The target is the surface composition regulator of Enterobacterales, and the binder is an antibody Fv made of a VH and a VL domain. The site is a mostly helical surface where aromatic and aliphatic side chains lie among charged ones.

Target sequence: MINFEKIILEYSEQYTDFAASTIAFMESQEKKIDADEISRRIPQEKRPFFNERLGHYRDIYRPQQ

Starting Fv: VH: QVQLVQSGAEVKKPGSSVKVSCKASGGNSHGLLISWVRQAPGQGLEWMGWIIRFFLLANYAQKFQGRVIITADESSNTAYMELNSLKSEDTAVYYCAKPKLISTDPYYPPPSFYFEIWGQGTMVTVSS VL: DIVLTQTPLSLPVSLGDQASISCRSSQSGLPIGGKNHIHWYLQKPGQSPKLLIYKNSERASGVPDRFSGSGSGTDFTLKISRVEAEDLGVYFCSQYTAVFDETFGAGTKLELK

Here is the predicted structure of the unmutated complex.
């Protein structure tokens, strides 16, 4: 039997980071995106990582002024 | 061994819509990220967009923004691409592909990807 | 927007020839800093594209060592040391763009003289 939960956990940091970067970029383009809804789909133990990465990419993509 | 199996060929009239499916099967496939690429006859490859199935987060190429909708079925390993307001120039083979993310530094910059596995393609013909 | 320019668009060869295909990126790196990663695909007639080289120089599983990729910055090259009949088809380079898009070169058709 394939353990889908283990497979998701093995890839979750890469995809969580990719999701965080995408959200921050979409926000910088003023596209409508619900970052909180996406965060709720992330496993609870990975949410601190997601929030840290989201903050990182928001700082990178946020325009001055 | 992961395989991507797409729905069959379609003939459509201008102004209509098409919805192509892509099911990941075999091995440890979870199809978390699925991308869509098309190829008009005798032409090159055009990226259309992707979806992260687990997060239901989709992104679209600027050319297709507003006409393409990429979705996924959470209960199956299936992604869908719907292209609306079809024109004759939308005649093409539509591929789904499974990207593999690349990062050597998870804190800098966003991961890139390459298309590790491709579906067999779905011919969509738009004619009056 | 990043543009990938492939040259030549058509490359006639004889079997056993060495072949060289160029891919030039309009941008030397990601806007926020980082390496350009160019990937190469081969599409044989009537088939889907298949991964050949990833991350500039890494061969995909099952790809013979007569294929090599090189380059950095904006200039990248795919070489085939000795062309075989199974190598004929269209070669595409691709790059992840700064706006989270993937872009492709126009393709290089490797065909018999």
């Amino acid at each position: 039997m394939i353990n889908f939960e283990k497979i998701i956990l093995e890839y979750s940091e890469q995809y969580t980071d990719f999701a965080a970067s995408t959200i921050a970029f979409m926000e910088s383009q003023e596209k409508k995106i619900d970052a909180d809804e996406i965060s709720r789909r992330i496993p609870q133990e990975k949410r601190p990582f997601f929030n840290e990465r989201l903050g990182h990419y928001r700082d990178i993509y946020r325009p001055q002024q | 061994q992961v395989q991507l199996v797409q729905s069959g060929a379609e003939v459509k009239k201008p102004g209509s819509s098409v919805k192509v499916s892509c099911k990941a099967s075999g091995g440890n496939s979870h199809g978390l990220l699925i991308s869509w690429v098309r190829q008009a006859p005798g032409q090159g490859l055009e990226w259309m967009g992707w979806i992260i199935r687990f997060f239901l987060l989709a992104n679209y190429a600027q050319k297709f923004q507003g006409r393409v909708i990429i979705t996924a079925d959470e209960s199956s390993n299936t992604a869908y691409m719907e292209l609306n307001s079809l024109k004759s120039e939308d005649t093409a083979v539509y591929y789904c592909a499974k990207p593999k993310l690349i990062s050597t530094d998870p804190y800098y910059p966003p991961p890139s990807f390459y298309f590790e596995i491709w579906g067999q393609g779905t011919m969509v013909t738009v004619s009056s | 927007d990043i543009v990938l320019t492939q040259t030549p668009l058509s490359l006639p060869v004889s079997l056993g020839d060495q072949a060289s295909i160029s891919c030039r990126s309009s941008q030397s790196g990601l806007p926020i800093g980082g390496k350009n990663h160019i990937h190469w695909y081969l599409q044989k007639p009537g088939q889907s594209p298949k991964l050949l080289i990833y991350k500039n120089s890494e061969r995909a599983s099952g790809v013979p060592d007569r294929f090599s990729g090189s380059g950095s910055g904006t200039d990248f090259t795919l070489k085939i040391s000795r062309v075989e009949a199974e190598d004929l088809g269209v070669y595409f380079c691709s790059q992840y763009t700064a706006v989270f898009d993937e872009t492709f070169g126009a393709g290089t058709k490797l065909e018999l003289k």

Residues are numbered sequentially along each chain, not by an antibody scheme. All structures and outcomes here come from computation, not from experiment. Each round alters the incumbent, the best design so far, and is compared with it.

## Round 1: VH 57

What follows from changing VH leucine 57 to threonine in CDR-H2?

Predicted affinity is lower, so the starting design stays. Leu57 rests against the target's Ala19, Thr22 and Met26, whereas the threonine variant cannot be placed with confidence. A shorter, more polar side chain probably covers this patch poorly, but that is uncertain without a reliable structure.

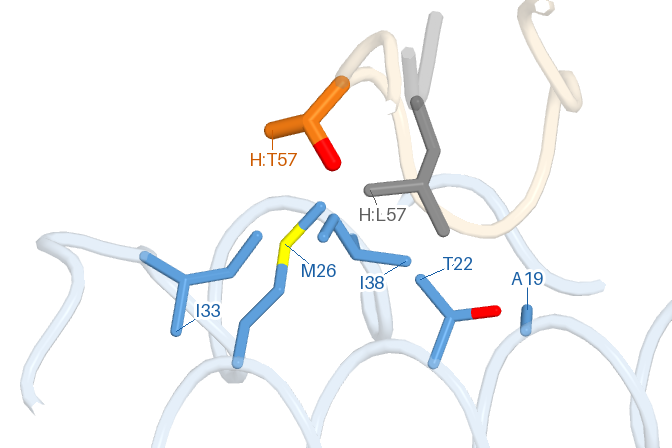
VH leucine 57 (gray) to threonine (orange), overlaid on the earlier pose, with target Ala19, Thr22, Met26, Ile33 and Ile38 (blue). Throughout, dashed lines are the polar contacts of just the one model drawn; the description keeps to bonds found in a majority of the models.

## Round 2: VH 56 and 107

How does the design fare with VH leucine 56 to valine and VH tyrosine 107 to histidine?

Computed binding holds level, and neither change is kept. In CDR-H2, Leu56 lies against target Arg41, which the shorter valine only grazes. In CDR-H3, Tyr107 makes a backbone hydrogen bond to target His56, while histidine finds no lasting partner. Neither contact seems essential at this stage.

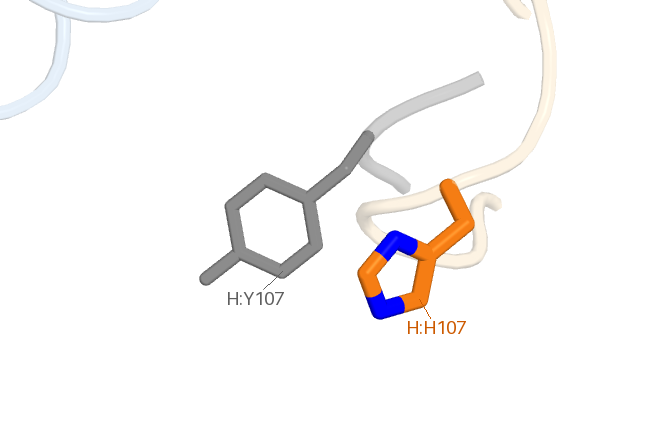
VH tyrosine 107 to histidine, with the old binder overlaid on the new pose and no target residue near enough to draw.

## Round 3: VH 32

What does VH leucine 32 to proline do in CDR-H1?

The change is predicted to boost binding and enters the incumbent. Both residues contact target Tyr15, while VH His30 loses target Ile7 and VH Phe54 loses target Ile8. These contacts do not explain the gain. Proline restricts the backbone and may favor a suitable loop shape.

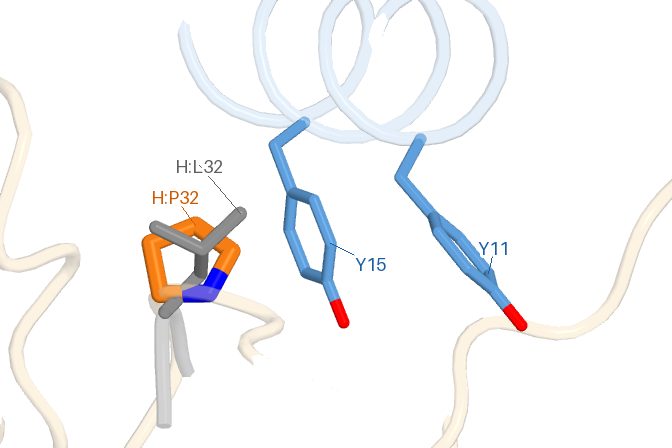
VH leucine 32 to proline, with target Tyr11 and Tyr15.

## Round 4: VH 107 and VL 96

What happens with VH tyrosine 107 to leucine plus VL tyrosine 96 to leucine?

Predicted affinity is about the same, and the incumbent stands. VH 107 trades a glancing contact with target Arg53 for one with His56. VL 96, in CDR-L3, meets target Phe18 as either residue, suggesting that a nonpolar surface serves there without an aromatic ring.

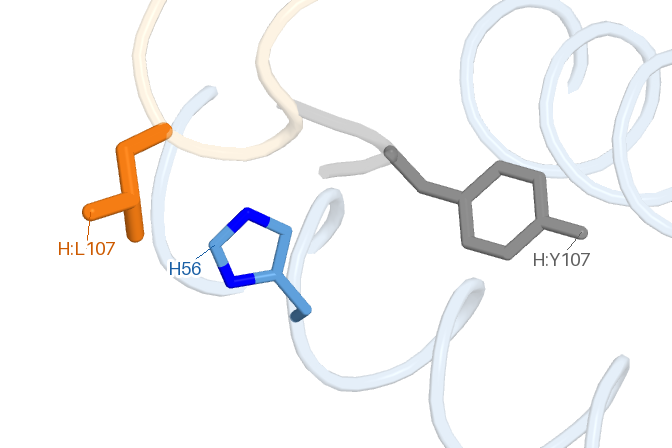
VH tyrosine 107 to leucine beside target His56, with the old binder overlaid on the new pose.

## Round 5: VH 57

How does VH leucine 57 to methionine compare?

The variant is a poorer predicted binder, so leucine remains. Methionine keeps target Ala19 and Thr22 but exchanges Met26 for Ile38. VH Ile52 also loses target Ala19, although VH Pro110 gains target Tyr61. Taken with the threonine result, this suggests that leucine's size and branched shape matter as well as its hydrophobicity.

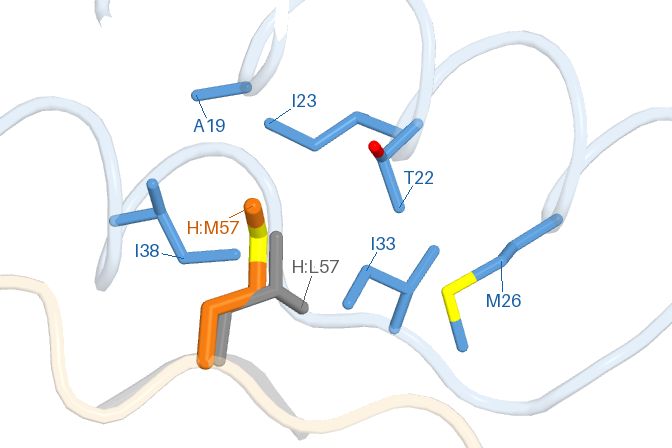
VH leucine 57 to methionine, with target Ala19, Thr22, Ile23, Met26, Ile33 and Ile38.

## Round 6: VH 54

What is the effect of VH leucine 57's CDR-H2 neighbor changing, phenylalanine 54 to proline?

Computed binding goes up, making this the new incumbent. Phe54 only brushes target Arg41, whereas Pro54 nestles against target Glu10 and Tyr11 and forms a backbone hydrogen bond to Arg41. VH Leu57 also gains target Ile23. The compact ring plausibly seats the loop better, outweighing a new close approach between two acids, VH Glu74 and target Glu10.

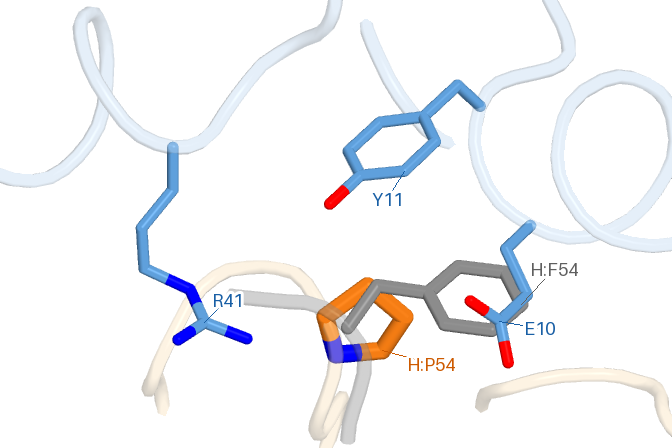
VH phenylalanine 54 to proline, with target Glu10, Tyr11 and Arg41.

## Round 7: VH 52 and 113

What comes of pairing VH isoleucine 52 to leucine with VH phenylalanine 113 to tyrosine?

The pair is superior by the score, and both changes carry forward. In CDR-H2, Ile52 contacts target Tyr15, while Leu52 meets Phe18 and Ala19 instead. In CDR-H3, either ring at 113 lies against target Phe18. VH Leu56 gains target Glu37 and Ile38, and VL Phe100 loses target Tyr61. Closer nonpolar packing along CDR-H2 could account for the gain, but neither change can be credited alone.

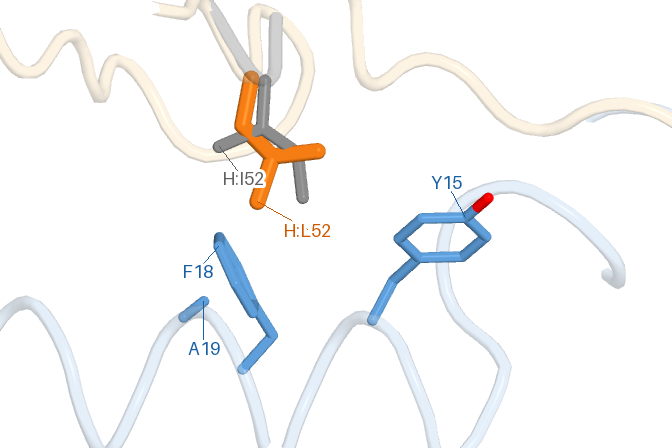
VH isoleucine 52 to leucine, with target Tyr15, Phe18 and Ala19.

## Round 8: VH 106 and 109

How does CDR-H3 respond to VH proline 106 to glutamine and VH proline 109 to leucine?

Computed binding hardly moves, and both prolines stay. Neither residue at 106 holds a consistent contact, and both at 109 merely skim target Tyr57. VH Tyr107 gains a backbone hydrogen bond to target Arg53 without evident benefit, so this stretch appears peripheral.

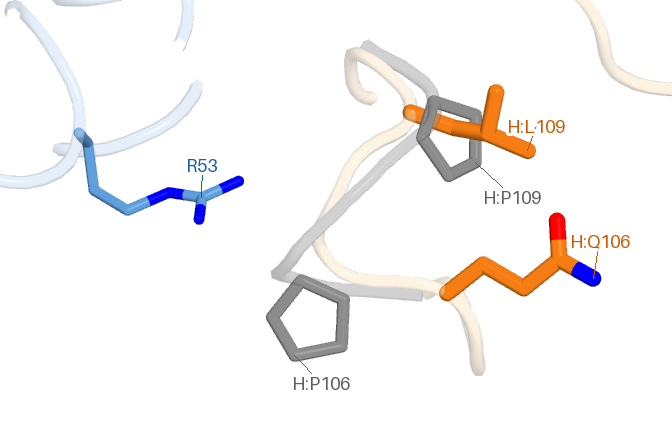
VH proline 109 to leucine and proline 106 to glutamine, with target Arg53.

## Round 9: VL 100

What results from VL phenylalanine 100 to threonine in CDR-L3?

The two designs are comparable by the score, so the incumbent remains. Phe100 contacted target Ser21, Phe25 and Tyr61 in the starting design but now has no regular partner, and threonine finds none either. That probably makes the ring dispensable. VH Pro111 picks up target Tyr57, to no clear effect.

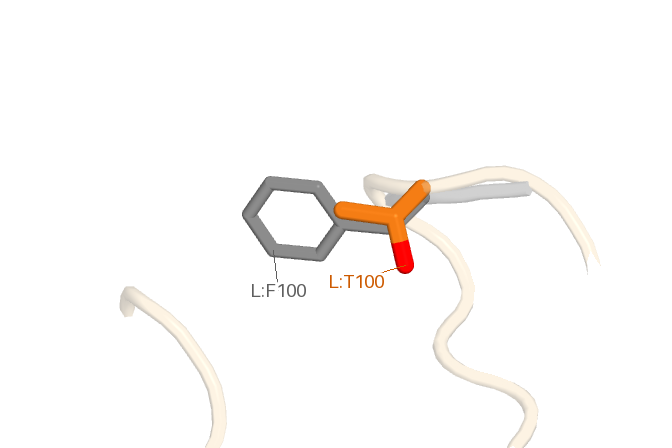
VL phenylalanine 100 to threonine, with no target residue near enough to draw.

## Round 10: VH 54 and 58

Where do VH proline 54 to methionine and VH alanine 58 to serine leave the design?

Together they are predicted to diminish binding and are dropped. Methionine still reaches target Glu10 and Tyr11 but lacks the backbone hydrogen bonds that Pro54 makes to Tyr11 and Arg41. Position 58 grazes target Met26 either way.

Nearby, VH Leu52 shifts from target Phe18 to Tyr15, and VH Leu56 loses target Glu37 and Ile38, though VH Leu57 regains target Met26. This fits the idea that proline organizes CDR-H2, but a contribution from serine cannot be excluded.

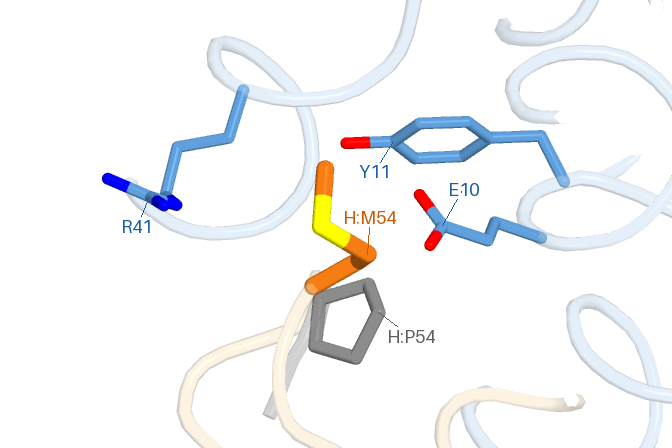
VH proline 54 to methionine, with target Glu10, Tyr11 and Arg41.

## Round 11: VH 103

What does VH serine 103 to leucine bring to CDR-H3?

Predicted affinity is essentially unchanged, and serine stays. Leucine turns a faint contact with target Gln14 into a fuller one. VH Leu57 gains target Ile38 and VH Pro110 gains target Tyr57, while VH Pro111 loses target Ser21. Nonpolar bulk against a polar glutamine may simply offer little.

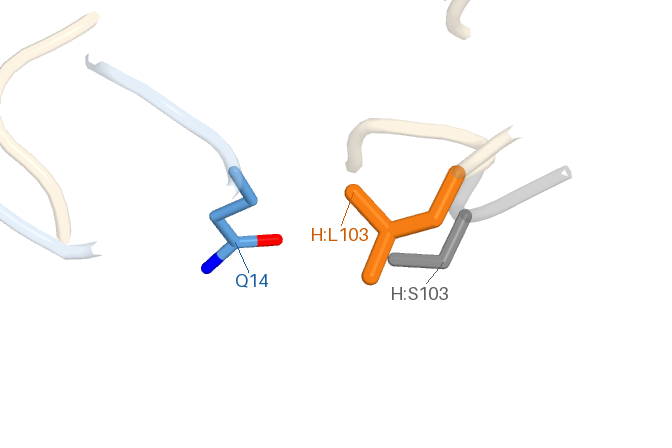
VH serine 103 to leucine, with target Gln14.

## Round 12: VL 98

How does VL alanine 98 to asparagine play out in CDR-L3?

It is neither a better nor a poorer predicted binder, and is not adopted. Alanine lightly touches target Ser21 and Phe25, whereas asparagine makes a backbone hydrogen bond to Tyr61. VH Pro110 also gains target Tyr57 and Tyr61. The cost of taking polar groups out of water may cancel these additions.

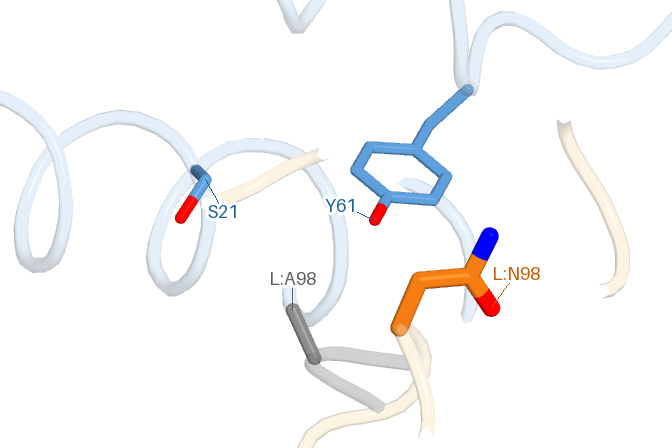
VL alanine 98 to asparagine, with target Ser21 and Tyr61.

## Round 13: VH 107

What difference does VH tyrosine 107 to phenylalanine make?

Computed binding stays about where it was, and so does the incumbent. Tyr107 has no persistent contact in this design, and phenylalanine just reaches target His56. Alongside the histidine and leucine variants, this suggests that the position asks little of its side chain.

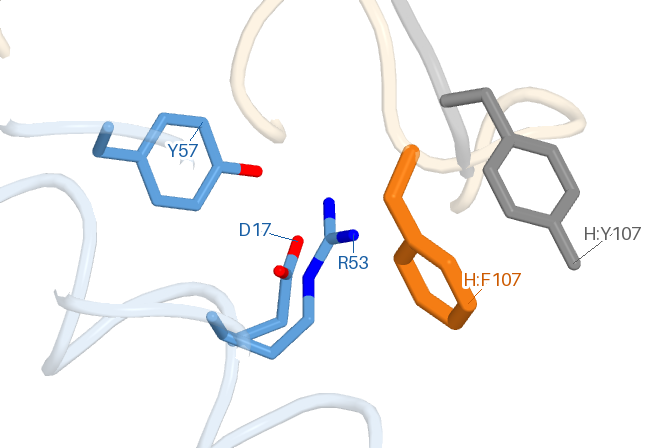
VH tyrosine 107 to phenylalanine, with the old binder overlaid on the new pose and target Asp17, Arg53 and Tyr57 drawn.

## Round 14: VH 33

What happens in CDR-H1 with VH leucine 33 to proline?

Computed binding goes down sharply, so leucine is retained. Proline still touches target Phe18, but VH Pro32 loses target Glu10, and VH Leu56 loses target Glu37 and Ile38. Consecutive prolines, with the loss of a backbone NH, may distort the loop and unsettle neighboring CDR-H2.

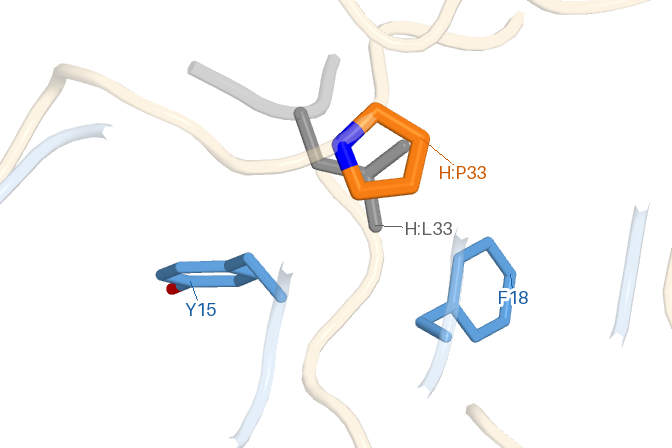
VH leucine 33 to proline, with target Tyr15 and Phe18.

## Round 15: VH 58 and 113

What is the outcome of VH alanine 58 to tryptophan with VH tyrosine 113 to leucine?

Predicted affinity is similar, and neither change is taken up. Despite its size, tryptophan only skims target Met26, as alanine does. Leu113 preserves the contact with target Phe18, while VH Leu56 loses target Ile38. Position 113 thus seems to accept aliphatic as well as aromatic side chains.

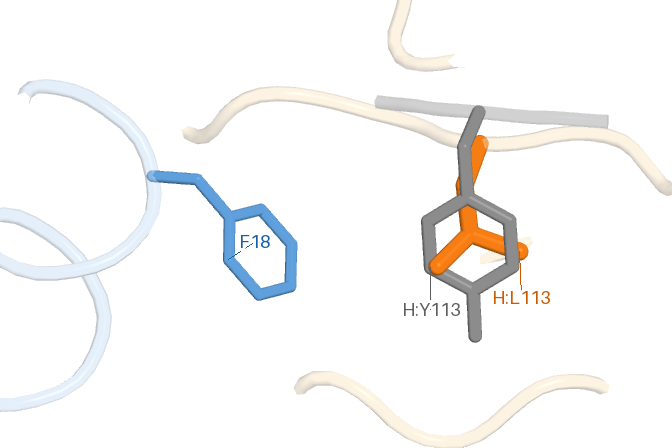
VH tyrosine 113 to leucine, with target Phe18.

## The final design and the target's preferences

The best design is the incumbent from round 7, with four VH changes: leucine 32 to proline, isoleucine 52 to leucine, phenylalanine 54 to proline and phenylalanine 113 to tyrosine. It is a far better predicted binder than the start, although its modelled interface is only moderately confident.

Final Fv: VH: QVQLVQSGAEVKKPGSSVKVSCKASGGNSHGPLISWVRQAPGQGLEWMGWILRPFLLANYAQKFQGRVIITADESSNTAYMELNSLKSEDTAVYYCAKPKLISTDPYYPPPSYYFEIWGQGTMVTVSS VL: DIVLTQTPLSLPVSLGDQASISCRSSQSGLPIGGKNHIHWYLQKPGQSPKLLIYKNSERASGVPDRFSGSGSGTDFTLKISRVEAEDLGVYFCSQYTAVFDETFGAGTKLELK

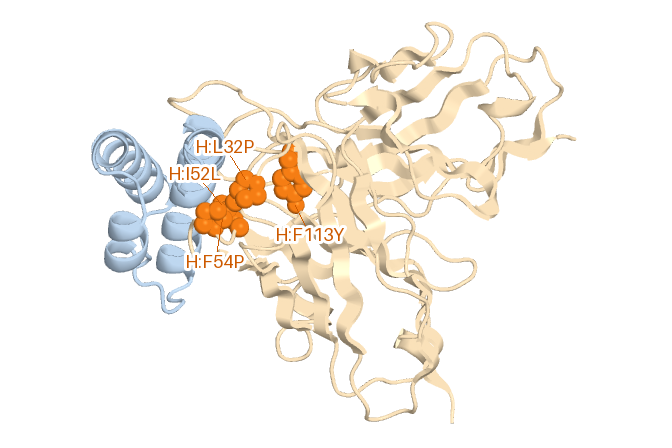
The final complex, with the target pale blue, the binder pale orange and the side chains that differ from the start as orange spheres.

The predictions favor a nonpolar enclosure around target Phe18, built from VH Leu33, Trp50, Leu52, Leu101, Pro111 and Tyr113 with VL Tyr96. Leucine appears acceptable at VH 113 and VL 96. Beside this center, VH Phe55 spans target Tyr11, Tyr15, Thr16, Ala19, Ile38 and Ile42, and VH Leu56 covers target Glu37, Ile38 and Arg41. VL Ile32 and Val99 together cover target Phe25, Ile60 and Tyr61, and VH Glu74 forms a salt bridge with target Arg41. Several of these residues were never varied, so their roles rest on the model alone.

The clearest predicted preferences are proline at VH 32 and 54, near target Glu10, and leucine at VH 57, against target Ala19, Thr22 and Ile23. The predictions argue against threonine or methionine at VH 57, against methionine at VH 54 paired with serine at VH 58, and most strongly against proline at VH 33. They show little to gain from the changes tried at VH 103, 106, 107 and 109 or at VL 98 and 100.